# Editing an antibody Fv against a Nocardiaceae acyl carrier protein

The target is an acyl carrier protein from Nocardiaceae: MSETLAGVADIATAFGSATGISRDLRPDDSLTKDLGIDSIASIEMMGLLESRFGVNLIDNPRIVGTETVLQLVDLINDLQTGRVA

The starting Fv, numbered sequentially along each chain, is: VH: QVQLVQSGAEVKKPGSSVKVSCKASGGTSRAVIISWVRQAPGQGLEWMGGILHLFLTTNYAQKFQGRVTITADESTSTAYMELSSLRSEDTAVYYCARVSISISPSGSSRYYILEIWGQGTTVTVSS VL: QSALTQPASVSASPGQSITISCTGTSSDVGGNNYVSWYQQHPGKAPKLLIFDVSKRPSGVSHRFSGSKSGNTASLTISGLQAEDEADYYCASKKDGDDWVFGTGTKVTVL

Here is the predicted structure of the unmutated complex.
Amino acid sequence: MSETLAGVADIATAFGSATGISRDLRPDDSLTKDLGIDSIASIEMMGLLESRFGVNLIDNPRIVGTETVLQLVDLINDLQTGRVA
Amino acid sequence: QVQLVQSGAEVKKPGSSVKVSCKASGGTSRAVIISWVRQAPGQGLEWMGGILHLFLTTNYAQKFQGRVTITADESTSTAYMELSSLRSEDTAVYYCARVSISISPSGSSRYYILEIWGQGTTVTVSS
Amino acid sequence: QSALTQPASVSASPGQSITISCTGTSSDVGGNNYVSWYQQHPGKAPKLLIFDVSKRPSGVSHRFSGSKSGNTASLTISGLQAEDEADYYCASKKDGDDWVFGTGTKVTVL
């Protein structure tokens, strides 16, 4: 995988793929409250992001503290940097 | 070899609450959903709700909204279902079941199944 | 709250084939492929037979098959055996994370 950093647009793409809803996301949008994703969509989004960025999200304990779009972006980018180190 | 082991049988009075536990052994994953399904004597299966361990997100059947609370304790791999304001018609066997969701890297294959079931917990509500 | 409709009972002789219907709506059986079938023997927890309309988990006999057309899913048991005598339930995901079970079908082997 390339060392491509994640952005809000990548979260929006995964959200659209999992839900069929295309919209711009805000960094402060809550994944569960503002995006309203259900359990299937949540797991699908995480799987798509794992595949795109070559990271492990679902089984990573740090996912528990992730509530917002920006927090998810930061987690992905931290995991990519740590994987390379 | 994942197993779900539920807490023992309960006898309750009308108006009280019951809390049933469901402990997973043999592995844990944050992609696991624990669903709760009940079966009254001589009746069919009825889905009550579930919890996604990933974000501790809950979903409840409309019939039970306001009376059921589903929680999870990640440190002990245990989910809980609490049903309040019990009535005689809540007499049933309560099952937990593990739901697995699989998505291929291309997104082309998905499934959502009640793969593994607990042994059931009998709750009897009588005066 | 609407359960999926199944026949209350079906009976046949050993070696015959039976088909159990499971009828829902466009918001469940007709709206997605998260349709599954469960076998339940008396006093036992349900056991998964079929998922994603037609797929069998490992260890489930090829005698069990599933299909769907419109709002109706079907379970077929071919080569009926005595141990197939049980209750059978379909289930479907609804819109969102809700699930719904069928009313159940008692299969009797004559």

All structures here are predictions, and the effect of each edit on binding is computed from them rather than measured.

## The heavy-chain loops around target I43

The first candidate carries VH I33F/L54R/T57N. In the starting design, which is the initial template, VH I33 rests against target S39, VH L54 lies on target M46 and I63, and VH T57 only grazes target T32. The candidate ranks far lower, and no reliable binding pose emerges. Arginine brings a charge to a hydrophobic patch, and phenylalanine may crowd S39, but with the edits made together, the loss cannot be assigned to any one of them.

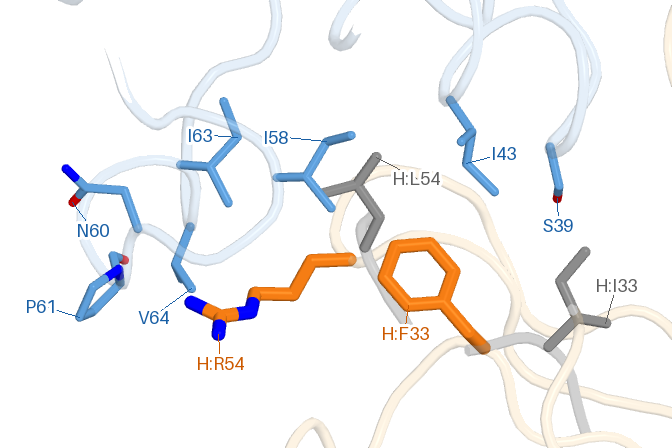
VH L54R and I33F are shown near target S39, I43, I58 and I63, with old side chains in gray, new ones in orange and target residues in blue. Here and below, any dashes link polar atoms that lie close in one sampled model; the text follows the consensus of the predictions, so the two can differ.

Next comes VH I101Y, at a CDR-H3 position where isoleucine touches target I43. Predicted affinity is essentially unchanged, so the template stays. The tyrosine keeps I43 and also reaches target I40, while VH L54 picks up target I58 and VH F55 picks up target M46. There seems to be room for a ring here, but extra contacts do not automatically make a better design.

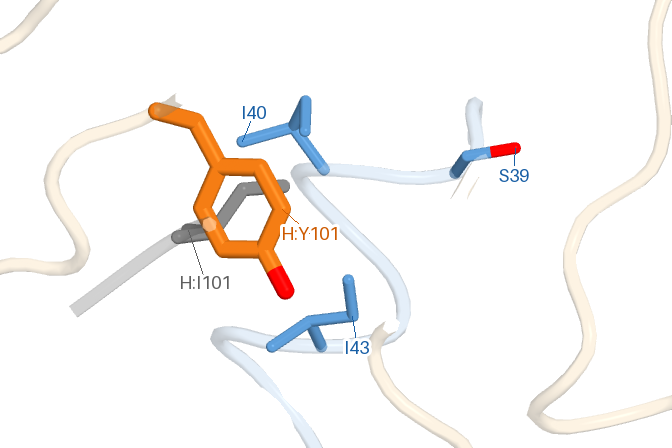
VH I101Y is shown beside target S39, I40 and I43.

The following candidate combines VH I103R/Y112H with VL K93E. VH I103 lies against target I43 and E44, and both VH Y112 and VL K93 touch target I40. It ranks about level with the template and is not kept. The arginine preserves the old contacts and extends to target G47, probably because its long aliphatic stem can stand in for isoleucine. The histidine makes no lasting contact, and the glutamate only brushes I40. Each edit may be harmless, or gains and losses may cancel.

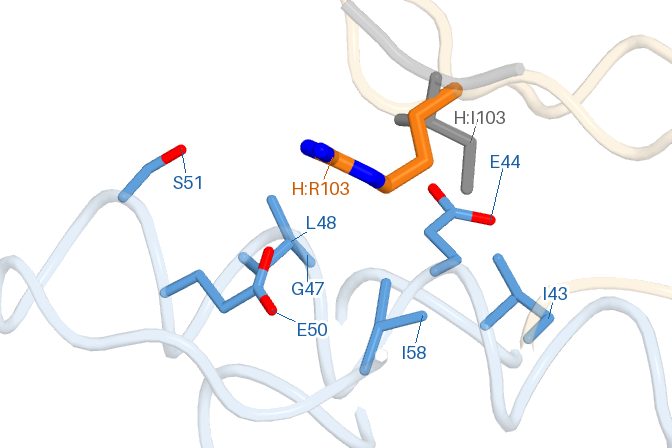
VH I103R is shown with target I43, E44, G47 and their neighbors.

## CDR-L3 and CDR-H2, on either side of target S39

VL D97N changes an aspartate that sits against target D38 and S39 and hydrogen-bonds to both the side chain and the backbone of S39. It also places its negative charge close to that of D38. The edit is predicted to destabilize the complex, and the candidate has no dependable pose to inspect. Asparagine removes the like-charge pairing while keeping nearly the same shape, but it is a weaker hydrogen-bond acceptor. The likely lesson is that the carboxylate's hold on S39 is worth more than the repulsion costs.

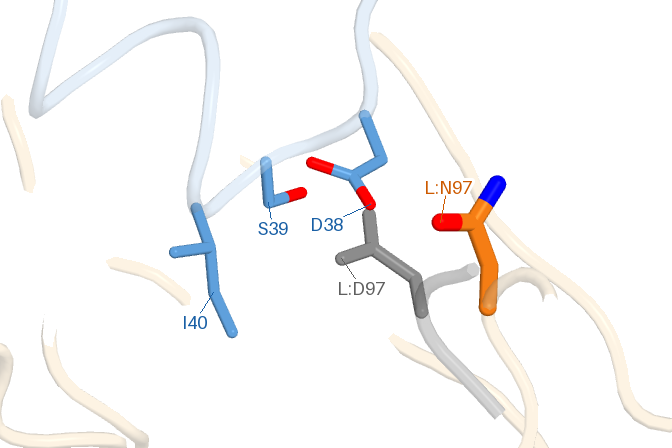
VL D97N, laid onto the template's pose, is shown near target D38, S39 and I40.

In CDR-H2, VH F55I replaces a ring that lies against target L31, T32 and S42. The candidate performs about as well as the template in silico, and F55 is retained. The isoleucine makes only light contact with target T32, S42, I63 and T66, while neighboring VH L54 gains target I58. In this template, a fairly large aliphatic side chain can apparently substitute for the ring, perhaps helped by that neighbor.

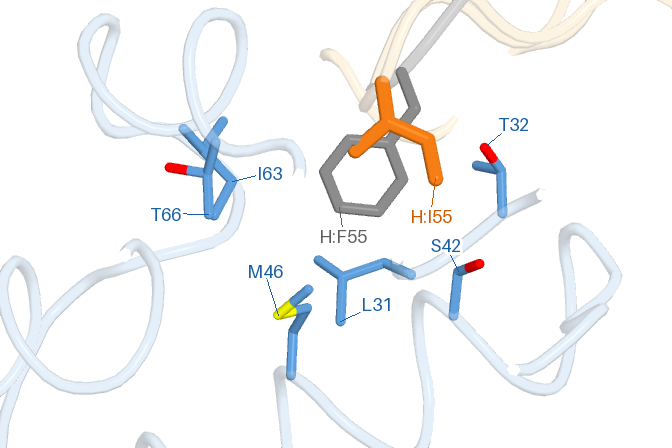
VH F55I is shown among target L31, T32, S42, I63 and T66.

Back in CDR-L3, VL K93S shortens a lysine that leans on target I40. Predicted affinity is lower, and the binding pose becomes uncertain. Glutamate at this position was tolerated, though alongside other edits, so the positive charge is not obviously what matters. Lysine and glutamate both have methylene groups that can reach toward I40, and serine may simply be too short.

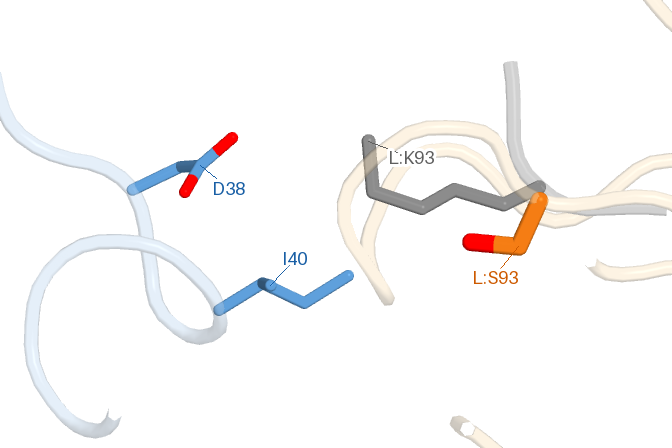
VL K93S, laid onto the template's pose, is shown near target D38 and I40.

VH T58P alters a CDR-H2 residue that has no consistent contact with the target. This candidate ranks higher and becomes the template. The proline does not touch the target either, but contacts shift around it: VH A31 and L54 gain target I43, VH I101 gains target S39, and VH F55 loses target S42. Proline restricts the backbone, so it may steady the loop in a useful shape, although the contacts alone do not establish the cause.

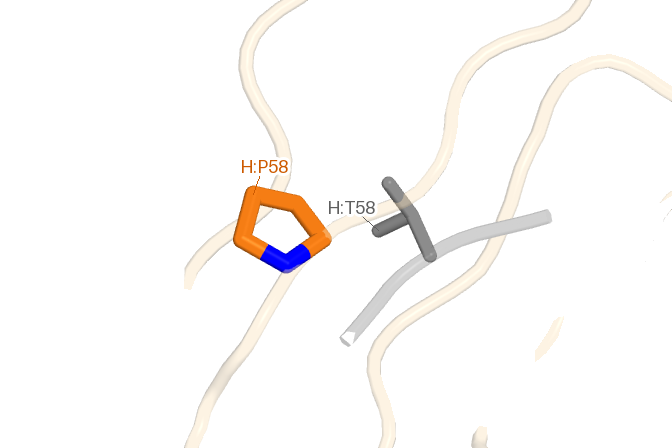
VH T58P is shown with no target residue close enough to be drawn.

On the same loop, VH L52F changes a leucine that, in the current template, rests on target S39. The candidate outperforms the template by a wide margin in silico, and the edit is carried forward. The phenylalanine spans target S39, S42 and I43, about one turn of helix. VH I101 gains target I40, while VH L54 gives up S42 and I43 and VH R30 loses a backbone hydrogen bond to target D59. A broad nonpolar ring probably covers the small serines and the adjacent isoleucine more completely than leucine can. Because the edit is made alone, the improvement can be credited to it.

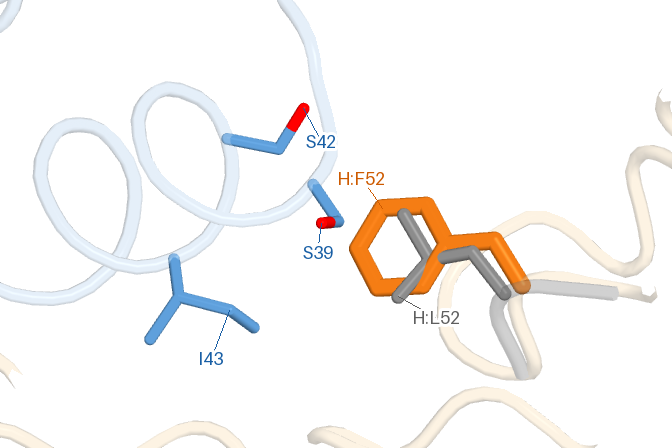
VH L52F is shown against target S39, S42 and I43.

## The loops facing target D38 to E44

The next candidate pairs VH A31G with VL Y34F/G96F. VH A31 touches target I43, VL Y34 touches target I40, and VL G96 just skims target D38. It ranks much lower, and no trustworthy pose is found. The edits remove a methyl group beside I43, take the hydroxyl off a ring beside I40, and put a bulky side chain where glycine may allow a tight turn. Any of these could be costly, and this candidate does not separate them.

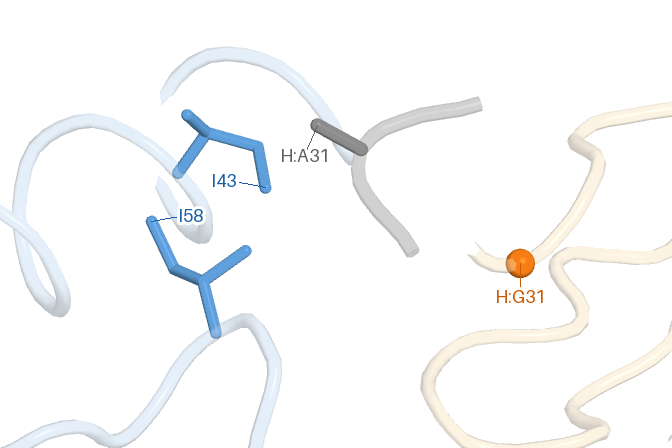
VH A31G, laid onto the template's pose, is shown near target I43 and I58.

VH V99T/S108R/S109A changes three CDR-H3 residues, none of which is in steady contact with the target. Together the edits are predicted to stabilize the complex, and all three enter the template. VH A109 now sits against target I40 and E44, with its backbone hydrogen-bonded to E44. VH R108 only brushes E44, and VH T99 still makes no lasting contact.

Nearby, VH Y111 gains a hydrogen bond to target S39 and settles onto I40, while VH R30 regains its backbone bond to target D59. In exchange, VH R110 loses its salt bridge to E44, and VH I101 and Y112 let go of I40. The loop appears to reseat itself on the helix, a benefit that belongs to the edits as a set.

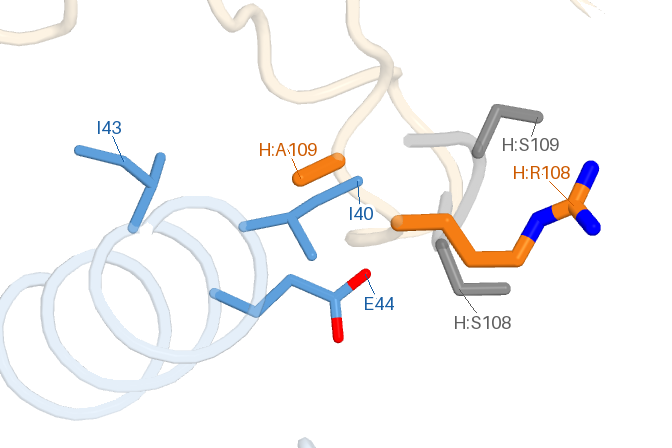
VH S109A and S108R are shown near target I40, I43 and E44, with the old binder laid onto the new pose.

VL D97T returns to the aspartate that lies beside target D38 and hydrogen-bonds to target S39. Here predicted affinity is much lower. The threonine only grazes S39, and the hydrogen bonds are gone. Since asparagine also did worse, a merely polar side chain seems insufficient. The site appears to favor a carboxylate that can accept bonds from the serine's hydroxyl and backbone together.

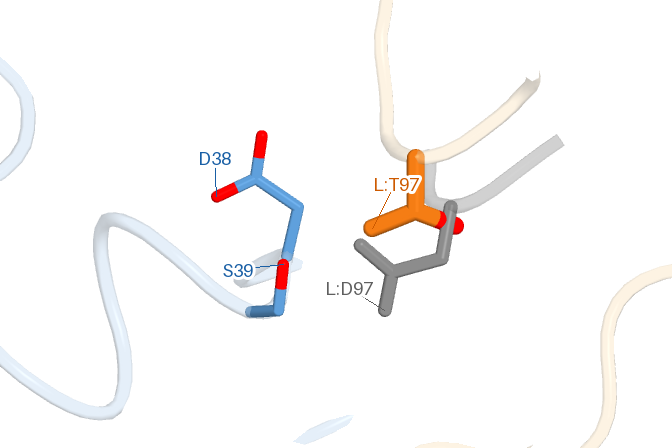
VL D97T is shown beside target D38 and S39.

VH F52H exchanges the ring that covers target S39, S42 and I43 for another aromatic ring. The candidate underperforms badly in silico. Histidine keeps only S39; VH A31 also loses I43, and VH Y111 loses its hydrogen bond to S39. New contacts from VH L54 to S42 and from VL K93 to target I40 do not make up the difference. Histidine is smaller and more polar than phenylalanine, so, taken with the leucine result, this suggests that the position needs both breadth and hydrophobicity.

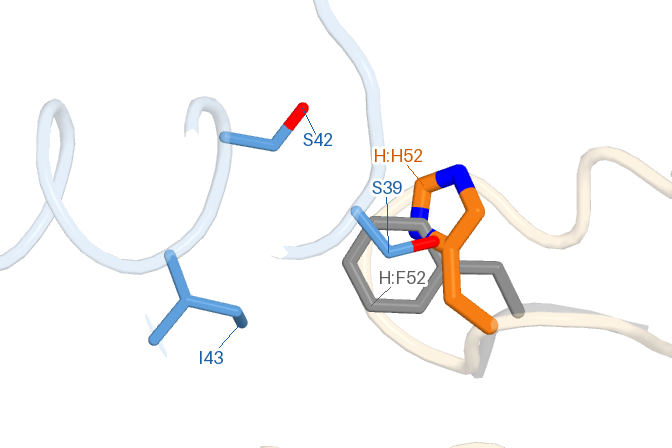
VH F52H is shown against target S39, S42 and I43.

Another candidate carries VH F52H/L54G/G107W. In the template, VH F52 covers the same stretch of helix, VH L54 rests on target I58 and I63, and VH G107 lightly touches target E44. This combination ranks far below the template and yields no credible pose. F52H is already very costly alone, so little can be learned about the other edits, although glycine at VH 54 would leave no side chain to cover the target's isoleucines.

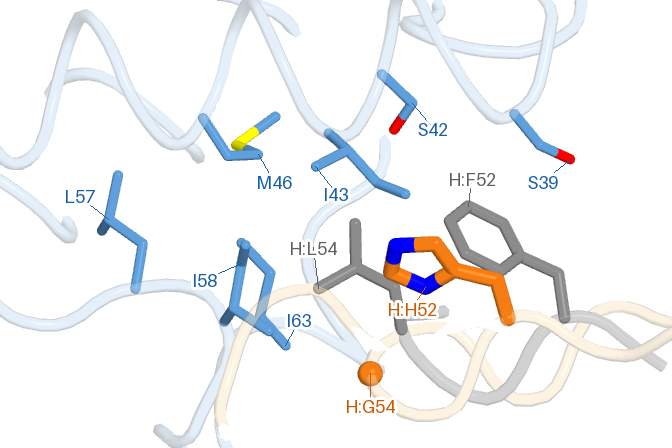
VH L54G and F52H are shown near target S39, S42, I43, I58 and I63.

## CDR-L1 and the nonpolar heavy-chain contacts

VL V29I adds a carbon to a CDR-L1 residue with no regular target contact. The ranking is effectively the same, and the template is unchanged. The isoleucine also stays clear of the target, as might be expected of a conservative change away from the interface.

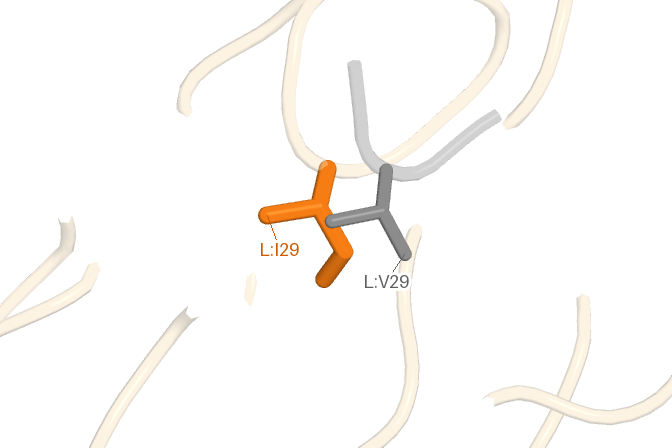
VL V29I is shown with no target residue near enough to appear.

In CDR-H3, the next edits are VH I101L/Y111L/I113Y. VH I101 touches target S39 and I43, VH Y111 hydrogen-bonds to S39 and lies on target I40, and VH I113 makes no steady contact. Predicted affinity stays about where it was, and the edits are not adopted. VH L101 keeps its predecessor's contacts and adds I40, which VL K93 also picks up. VH L111 retains I40 but cannot form the hydrogen bond, and VH Y113 remains out of contact. That bond may be dispensable, or the added packing may offset its loss.

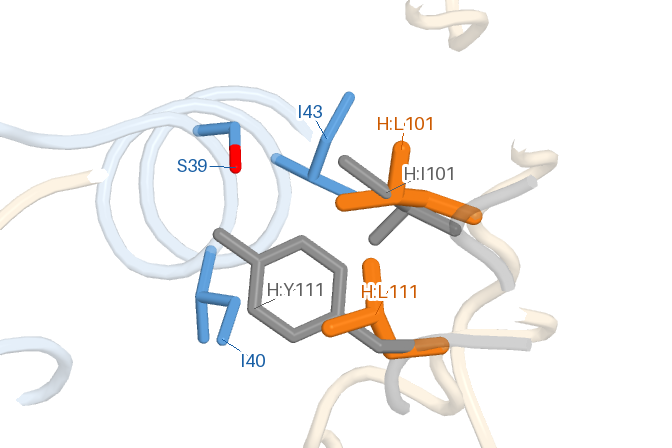
VH I101L and Y111L are shown beside target S39, I40 and I43.

VH F55V shrinks a residue that now rests against target L31 and I63. The edit is predicted to destabilize the complex severely, and the template stands. The whole pose shifts: the valine touches target S42 and makes a backbone hydrogen bond to target S39, as do VH F52 and T57, while VH R30 loses its hold on target I58 and D59. Valine may be too small to keep the loop seated on the L31 and I63 patch. Isoleucine was tolerated here, but in an earlier template, so both size and context could account for the difference.

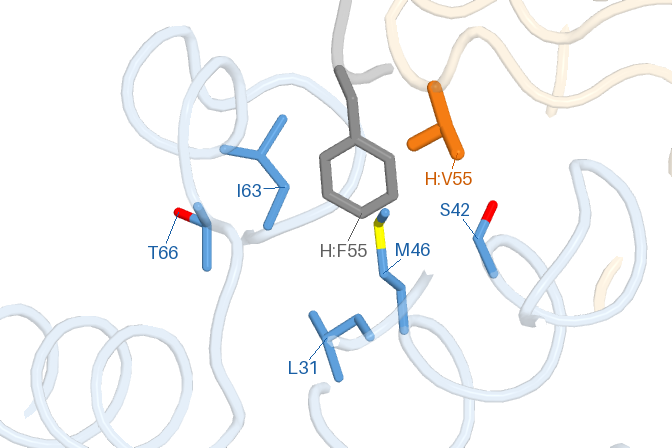
VH F55V is shown with target L31, S42, M46, I63 and T66.

## The resulting interface

The best design overall carries VH L52F/T58P/V99T/S108R/S109A, with VL unchanged. It ranks far higher than the starting design, and its interface is predicted with confidence.

Its sequence is: VH: QVQLVQSGAEVKKPGSSVKVSCKASGGTSRAVIISWVRQAPGQGLEWMGGIFHLFLTPNYAQKFQGRVTITADESTSTAYMELSSLRSEDTAVYYCARTSISISPSGRARYYILEIWGQGTTVTVSS VL: QSALTQPASVSASPGQSITISCTGTSSDVGGNNYVSWYQQHPGKAPKLLIFDVSKRPSGVSHRFSGSKSGNTASLTISGLQAEDEADYYCASKKDGDDWVFGTGTKVTVL

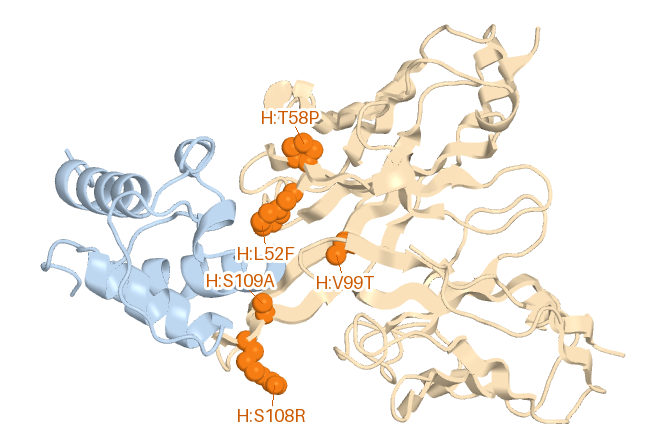
The whole final complex is shown with the target in pale blue, the binder in pale orange and the side chains that differ from the start as orange spheres.

The predictions favor a binder that covers the target helix from S39 to E44 with nonpolar side chains and anchors its start with hydrogen bonds. The clearest preferences are phenylalanine at VH 52, across target S39, S42 and I43, and aspartate at VL 97, bonded to S39 despite the nearby target D38. A large hydrophobic residue suits VH 55, against target L31 and I63, and a long side chain seems to suit VL 93, where lysine ends up in a salt bridge with D38. VH 101 appears to accept several bulky, largely nonpolar residues.

Proline at VH 58 is favored without touching the target. So is the CDR-H3 set of T99, R108 and A109, which brings VH A109 and Y111 onto the helix. VH L54 on target I58 and I63, VH R30 at target I58 and D59, and VL Y34 on target I40 extend the modelled interface, though no candidate tests them singly.

The predictions argue against histidine at VH 52, valine at VH 55, serine at VL 93, and asparagine or threonine at VL 97. They also caution against judging an edit by its new contacts alone, or assuming that removing a like charge will help.